Mutations in a nanobody directed at a bacterial STAS domain-containing protein

Target sequence: MGYPYVLRAGGPLQVSTVHPAQRVIRAPAVLGLPTREEFRHAANELMDEMAEGNGQLVVDLSETREVDSSGLNVLVMIHRHASDRRQAVVLRGVGPQLEYLLVLTKLDDLFAFEPGVPTPPRG

Starting nanobody sequence: QVQLVESGGGLVQVGGSLRLSCVVSGSVPSLDTMGWYRQAPGKRREMVADIDSGGSTDYAGSVKGRFTISRDNAKKTSYLQMNNVKPEDTGVYYCRLLTFVIYWGQGTQVTVSS

Predicted complex (target, then binder):
């Protein structure tokens, strides 16, 4: 998917058509203990699909109503996995309550942020 | 339990066409992004095409202009129309449903013969 990469420090490259890599995952309405393991696994799998040193995972929180301490911990674990692969995590659509929690817990500097986009209607 | 069942794979001549279907059965949280991935022998699984719930699509560069993904949400089905196939398109094609969880089908073989 994409254009040939140039060789980059810290990342493997393939001589093929390669796009700048991005994967998007939508977080559940409630990010916490019941959903966290499956969500973490899916996020990690998406990051593993992208080459080390040249990828970005977008976690779309636009429809997430609630994030508890377990859910915050999952975001930290996702960040750690991305850091190990020299990839980035972008939090999309963080509402005011979650933003406040991230600042209060001093987790806001682990991530990049972008505004939410409307979810297209189903069907 | 959630199942993704691919169909439509098989043998196709270079330059020919083939249409793959994937039906989602069972209870799922949502039908956010449906996609197709493929794996040739000795190679890593790679993305072919994705389509989100609003119909927005993305394609691997190697298939853009030749393959088309579509979906029918009422039937919980995605389709991959493969046109002008090349030998490089040979592999096992997997359906993927991405919600906050990843679901995979079992795969269907596509073989492009000269």
């Amino acid at each position: 998917m994409g254009y040939p990469y140039v060789l980059r420090a810290g990342g493997p490259l393939q001589v093929s058509t390669v796009h700048p890599a991005q994967r998007v995952i939508r977080a559940p309405a409630v990010l916490g203990l019941p959903t966290r393991e499956e969500f973490r696994h899916a996020a990690n799998e998406l990051m593993d699909e992208m080459a080390e040193g040249n990828g970005q995972l977008v976690v779309d929180l636009s429809e997430t109503r609630e994030v508890d301490s377990s859910g915050l911990n999952v975001l930290v674990m996702i960040h750690r996995h991305a850091s190990d692969r020299r990839q980035a995590v972008v939090l999309r659509g963080v509402g005011p309550q979650l933003e406040y929690l991230l600042v209060l817990t001093k987790l806001d500097d682990l991530f990049a942020f972008e505004p939410g986009v409307p979810t297209p209607p189903r069907g | 339990q959630v199942q993704l069942v691919e169909s439509g794979g098989g043998l196709v001549q270079v330059g020919g066409s083939l249409r793959l279907s994937c039906v989602v059965s069972g209870s799922v949280p949502s039908l956010d992004t449906m996609g197709w991935y493929r794996q040739a022998p000795g190679k890593r699984r790679e993305m072919v095409a994705d389509i989100d719930s609003g119909g927005s699509t993305d394609y691997a560069g190697s298939v853009k202009g030749r393959f088309t993904i579509s979906r029918d949400n009422a039937k919980k089905t995605s389709y991959l129309q493969m046109n002008n196939v090349k030998p490089e398109d040979t592999g096992v094609y997997y359906c993927r449903l991405l919600t906050f969880v990843i679901y995979w089908g079992q795969g269907t073989q596509v073989t492009v013969s000269s």

The target site comprises a strand (R23 to R26), adjoining loop residues (A27, P28, T35), a helical face (E38, F39, A42, E45, L46, E49) and the C-terminal tail (P120 to G123). Both chains are numbered sequentially, so nanobody positions do not follow an antibody numbering scheme. All structures and effects come from prediction rather than measurement, and real binding may differ. The starting nanobody cannot be placed on the target with confidence, and each variant is built from and compared with the best design so far.

The first variant, F100N in the nanobody's CDR3, is predicted to be harmful. It exchanges an aromatic ring for a small polar amide. Neither version has a dependable position on the target, so contacts cannot explain the difference.

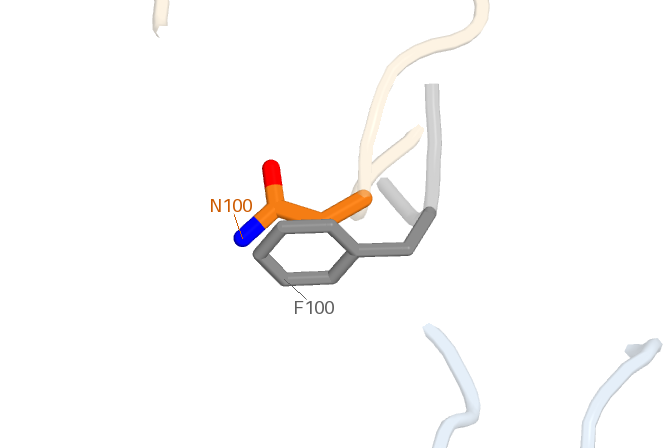
F100N, with the old binder overlaid on the new pose and no target residue near enough to draw; close-ups show old side chains in gray, new ones in orange and target residues in blue. The close-ups each come from a single predicted structure, whose polar contacts are dashed; the text counts only contacts that most of the models share.

When S53A in CDR2 is combined with V101P and I102Q in CDR3, predicted binding is reduced. The placement remains uncertain. Proline restricts the backbone and may distort CDR3, but its effect cannot be separated from those of the other two mutations.

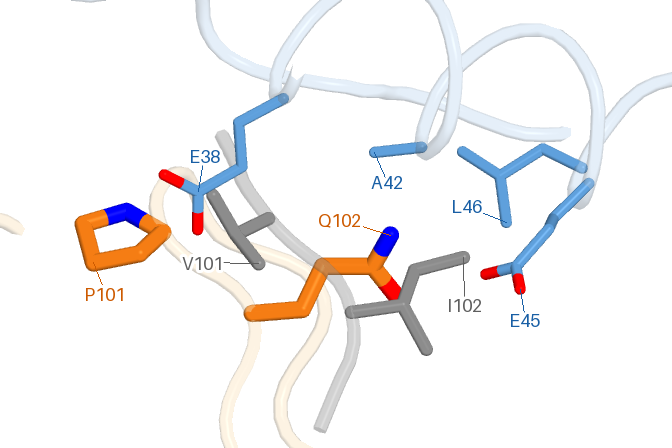
I102Q and V101P with target residues E38, A42, E45 and L46.

I102S on its own is predicted to boost binding. The nanobody now adopts a well-defined pose in which S102 donates a hydrogen bond to target E45. Isoleucine offers no such donor, and a small hydroxyl group probably suits this acidic part of the helix better than a branched hydrocarbon. This variant becomes the best design so far.

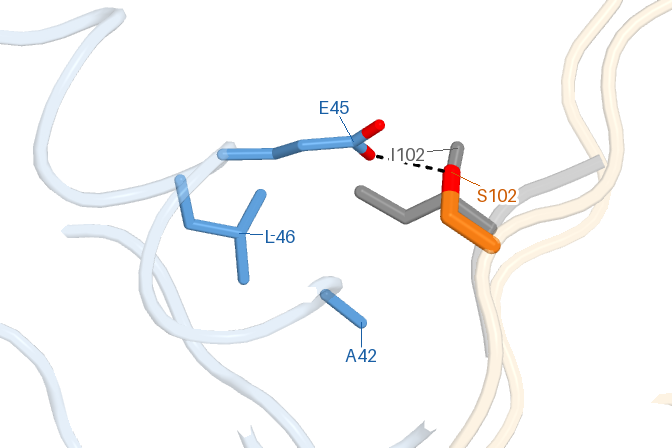
I102S with target residues A42, E45 and L46.

Three CDR3 mutations, R96H, L98K and F100Y, together have a strongly negative predicted effect, and the pose becomes uncertain. Beforehand, nanobody R96 forms salt bridges with target E45 and E49, despite lying near the like-charged R23. Nanobody L98 rests against target L46, and F100 against A27, P28, T35 and F39. Histidine is shorter than arginine and mostly neutral, while lysine brings charge to a hydrophobic contact. Either could be costly, but no mutation is isolated here.

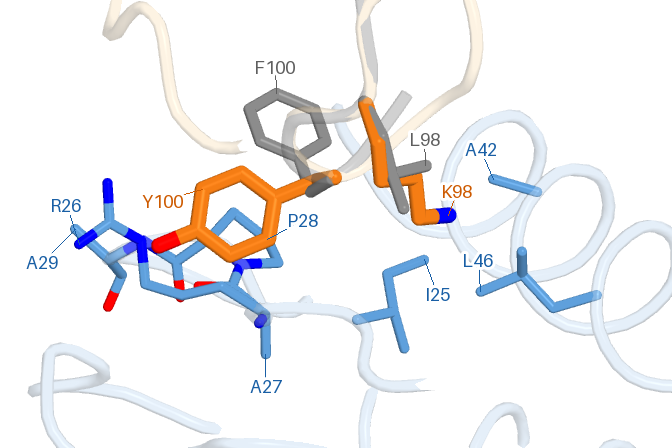
F100Y and L98K, overlaid on the earlier pose, with target residues I25 to A29, A42 and L46.

Predicted binding is greatly reduced by D32G in CDR1, S53D in CDR2 and S102E in CDR3, which leave the nanobody without a reliable placement. The variant removes the salt bridge from D32 to target R26 and replaces the hydrogen-bond donor beside target E45 with a carboxylate likely to repel it. S53 has no persistent contact to lose. The three mutations share the result.

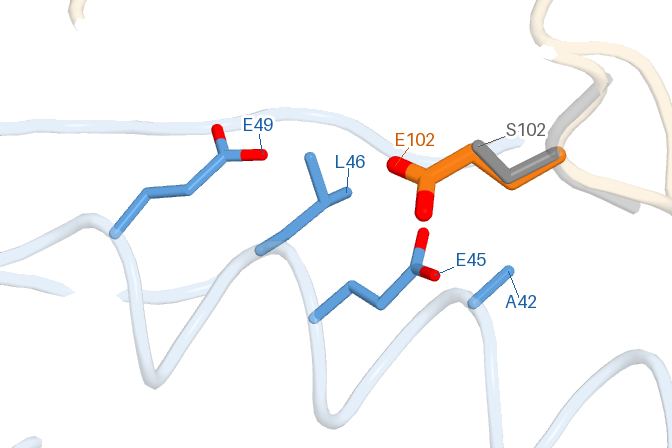
S102E, overlaid on the earlier pose, with target residues A42, E45, L46 and E49.

The CDR3 combination R96H, T99E and F100W is predicted to be very harmful, with no settled pose. It gives up the salt bridges of R96, adds charge where T99 only grazes target I25 and R26, and enlarges the ring beside target P28 and F39. Both variants containing R96H fare badly, which suggests that the arginine matters, although each carries other mutations.

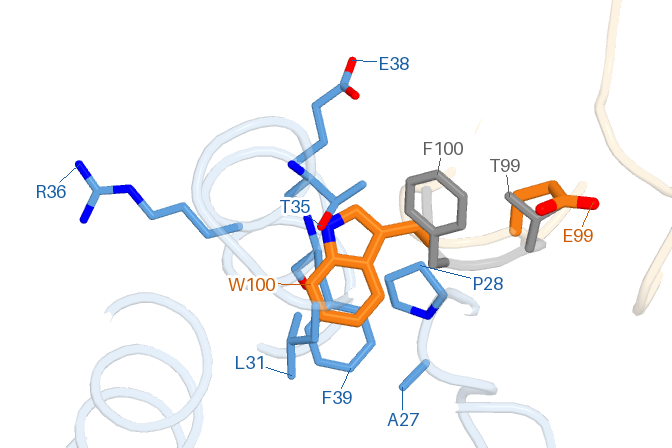
F100W and T99E, overlaid on the earlier pose, with target residues including P28, T35, E38 and F39.

For V101M in CDR3, the predicted effect is positive. Valine and methionine both lie against target E38, so the gain involves no new partner. The longer, flexible methionine may fit more closely along the aliphatic part of the glutamate. V101M joins I102S in the best design so far.

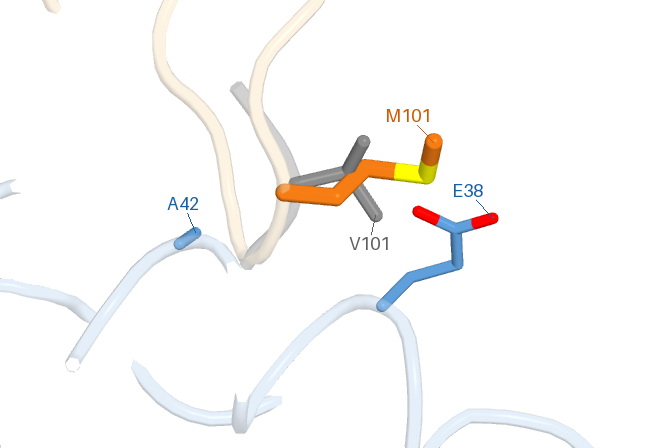
V101M with target residues E38 and A42.

T33S in CDR1 is predicted to diminish binding sharply. The pose is no longer well defined, even though T33 makes no lasting contact with the target. The contacts do not explain this result, but the threonine methyl group might help support the nanobody's own loops.

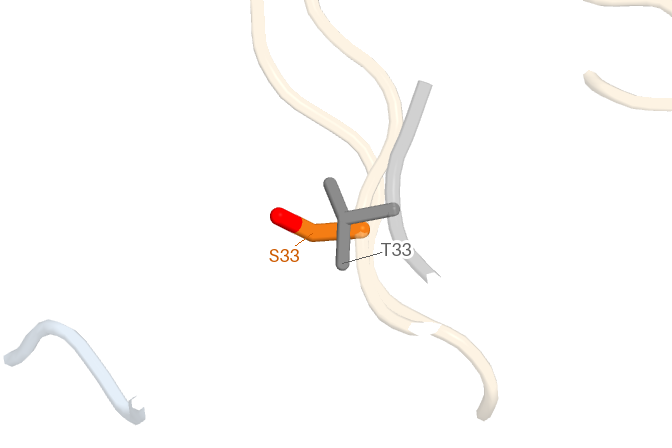
T33S, with no target residue near enough to draw.

With G54D in CDR2, predicted binding is greatly reduced and the placement becomes unreliable. G54 also lacks a consistent target contact, so any explanation is indirect. Glycine allows backbone angles that are less favorable for other residues, and this turn may depend on them.

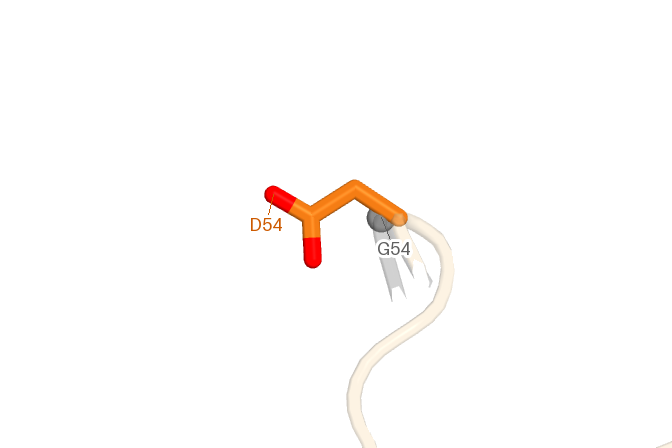
G54D, overlaid on the earlier pose, with no target residue near enough to draw.

D32F in CDR1, D58W in CDR2 and F100I in CDR3 are jointly predicted to be very harmful, and no clear pose remains. In the best design so far, D32 and D58 make only glancing contact with target R26 and R23, respectively, while F100 sits against P28, T35 and F39. Replacing two carboxylates near arginines with bulky rings may weaken charge complementarity, and isoleucine lacks the flat face of phenylalanine. Their separate contributions are unknown.

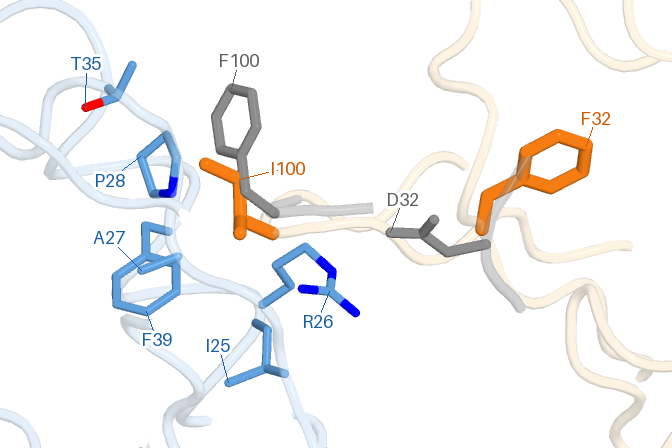
F100I and D32F, overlaid on the earlier pose, with target residues I25 to P28, T35 and F39.

S53V in CDR2 leaves predicted binding essentially unchanged. Valine reaches R122 in the target's tail, whereas serine has no regular partner. An added contact is therefore not always an improvement, perhaps because this one is small and peripheral. The mutation is not carried forward from this variant.

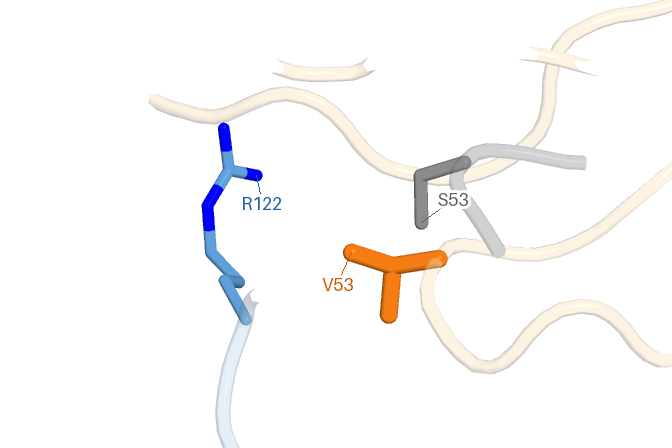
S53V with target residue R122.

The predicted effect of F100D in CDR3 is strongly negative, and the nanobody loses its defined position. The phenylalanine ring covers a largely nonpolar patch formed by target P28, T35 and F39. Aspartate would cover less of it and bring a charge that is costly to shield from water. This single mutation points to position 100 as an anchor.

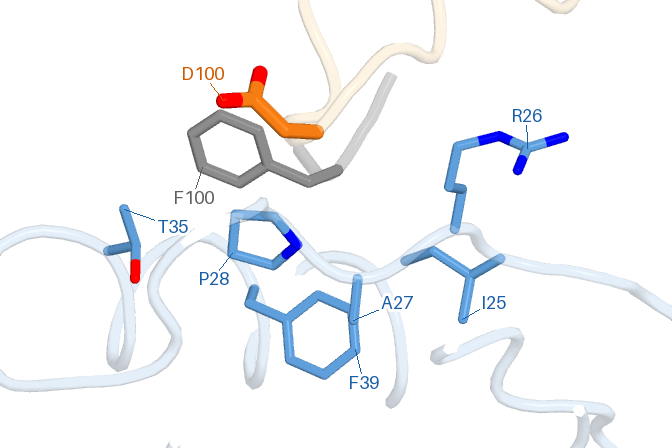
F100D, overlaid on the earlier pose, with target residues I25 to P28, T35 and F39.

The combination of S53V and D58N in CDR2 with F100Y in CDR3 is predicted to be helpful. Y100 keeps the contacts with target P28, T35 and F39 and regains one with A27, which phenylalanine made before V101M. V53 lies against target P120 and R122, and nanobody S30 now meets R122 as well. N58 gives up the marginal contact of D58 with target R23.

Preserving the ring while extending contact with the tail may account for the gain. However, S53V alone is neutral in prediction and the other two are never tried singly, so the credit belongs to the set. The result also shows that tyrosine can be accommodated, despite its earlier appearance alongside R96H and L98K. All three mutations enter the best design so far.

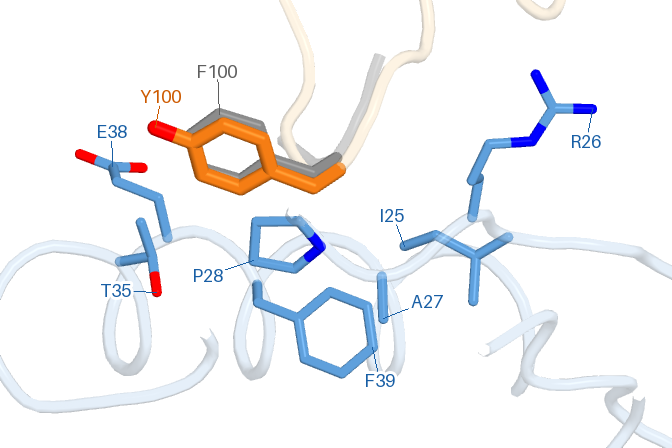
F100Y with target residues I25 to P28, T35, E38 and F39.

After M101H in CDR3, predicted binding is greatly reduced. Histidine still touches target E38, but the surrounding contacts shift. Nanobody Y100 leaves target A27 and gains E38, and framework residue N73 loses contact with target G123. The rigid, polar ring may fit less well than methionine and displace its neighbors, so keeping the same partner does not guarantee the same fit.

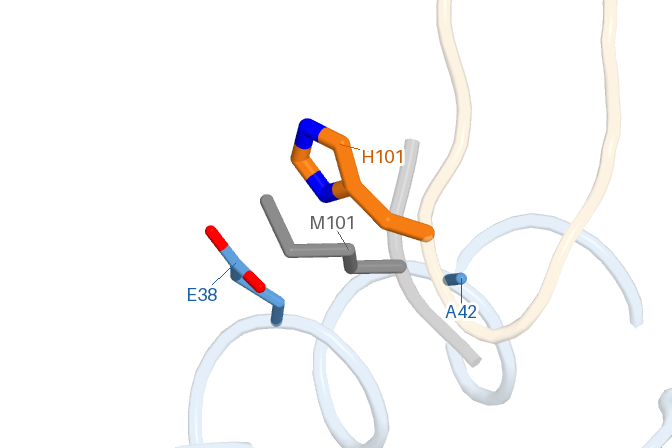
M101H with target residues E38 and A42.

A variant carrying S30D in CDR1 with R96M and Y100R in CDR3 is predicted to diminish binding severely, and its pose is unresolved. Aspartate might in principle pair with target R122, which S30 touches. However, methionine cannot replace the salt bridge from R96 to target E49, and arginine puts charge on the nonpolar patch occupied by Y100. The loss cannot be assigned to any one mutation.

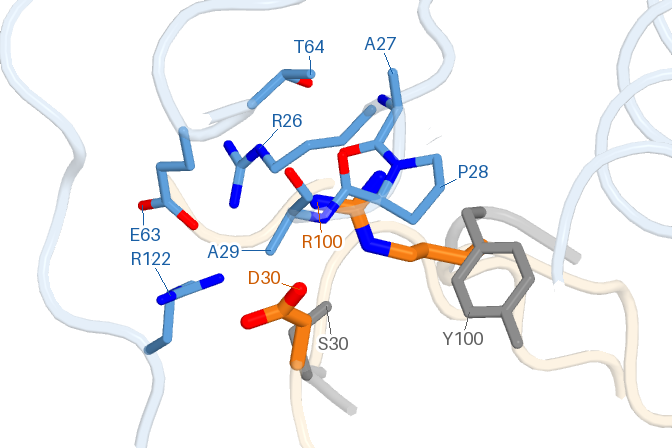
Y100R and S30D, overlaid on the earlier pose, with target residues including R26, A27, P28 and R122.

Y100S in CDR3 is predicted to be harmful, although the nanobody retains a defined pose. Serine keeps the contact with target P28 but loses A27, T35 and F39. A new hydrogen bond from nanobody S30 to target R26 does not compensate. The side chain is probably too small to cover the patch, and tyrosine is retained.

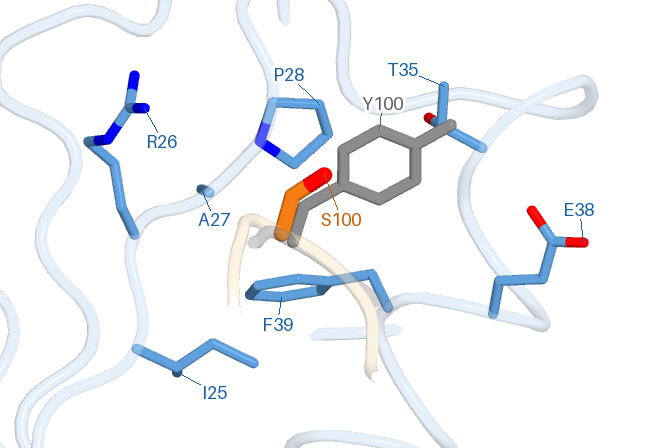
Y100S with target residues I25 to P28, T35, E38 and F39.

The best design overall carries S53V, D58N, F100Y, V101M and I102S. Its predicted binding is greatly improved over the start, and its interface is modelled with confidence.

Final nanobody sequence: QVQLVESGGGLVQVGGSLRLSCVVSGSVPSLDTMGWYRQAPGKRREMVADIDVGGSTNYAGSVKGRFTISRDNAKKTSYLQMNNVKPEDTGVYYCRLLTYMSYWGQGTQVTVSS

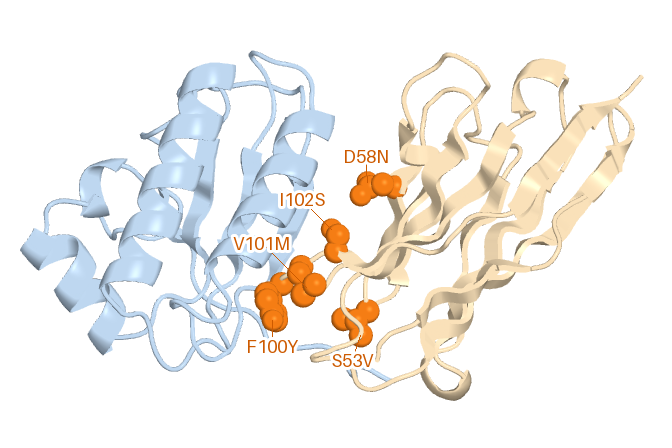
The final complex, with the target in pale blue, the nanobody in pale orange and side chains that differ from the start as orange spheres.

For this target, the predictions favor an interface centered on the nanobody's CDR3. Position 100 suits phenylalanine or tyrosine, whose ring covers target A27, P28, T35 and F39. Position 101 suits a flexible, nonpolar methionine against target E38, and position 102 a small hydrogen-bond donor facing target E45. Nanobody L98 adds a hydrophobic contact with target L46.

Around this core, the modelled interface pairs complementary charges. Nanobody R96 forms a salt bridge with target E49, which also accepts a hydrogen bond from framework Y37, while nanobody D32 and D50 pair with target R26 and R23. Nanobody S30, V53 and N73 rest against the target's tail. Support for these positions is less direct, because most are changed only in combination or not at all.

The predictions argue against small polar or acidic residues at nanobody position 100 and against histidine at 101. Less conclusively, they disfavor an acid at 102, a charge at 98 and removal of the charges at 32 and 96. They also favor keeping T33 and G54, where even modest substitutions greatly reduce predicted binding despite the lack of a stable target contact.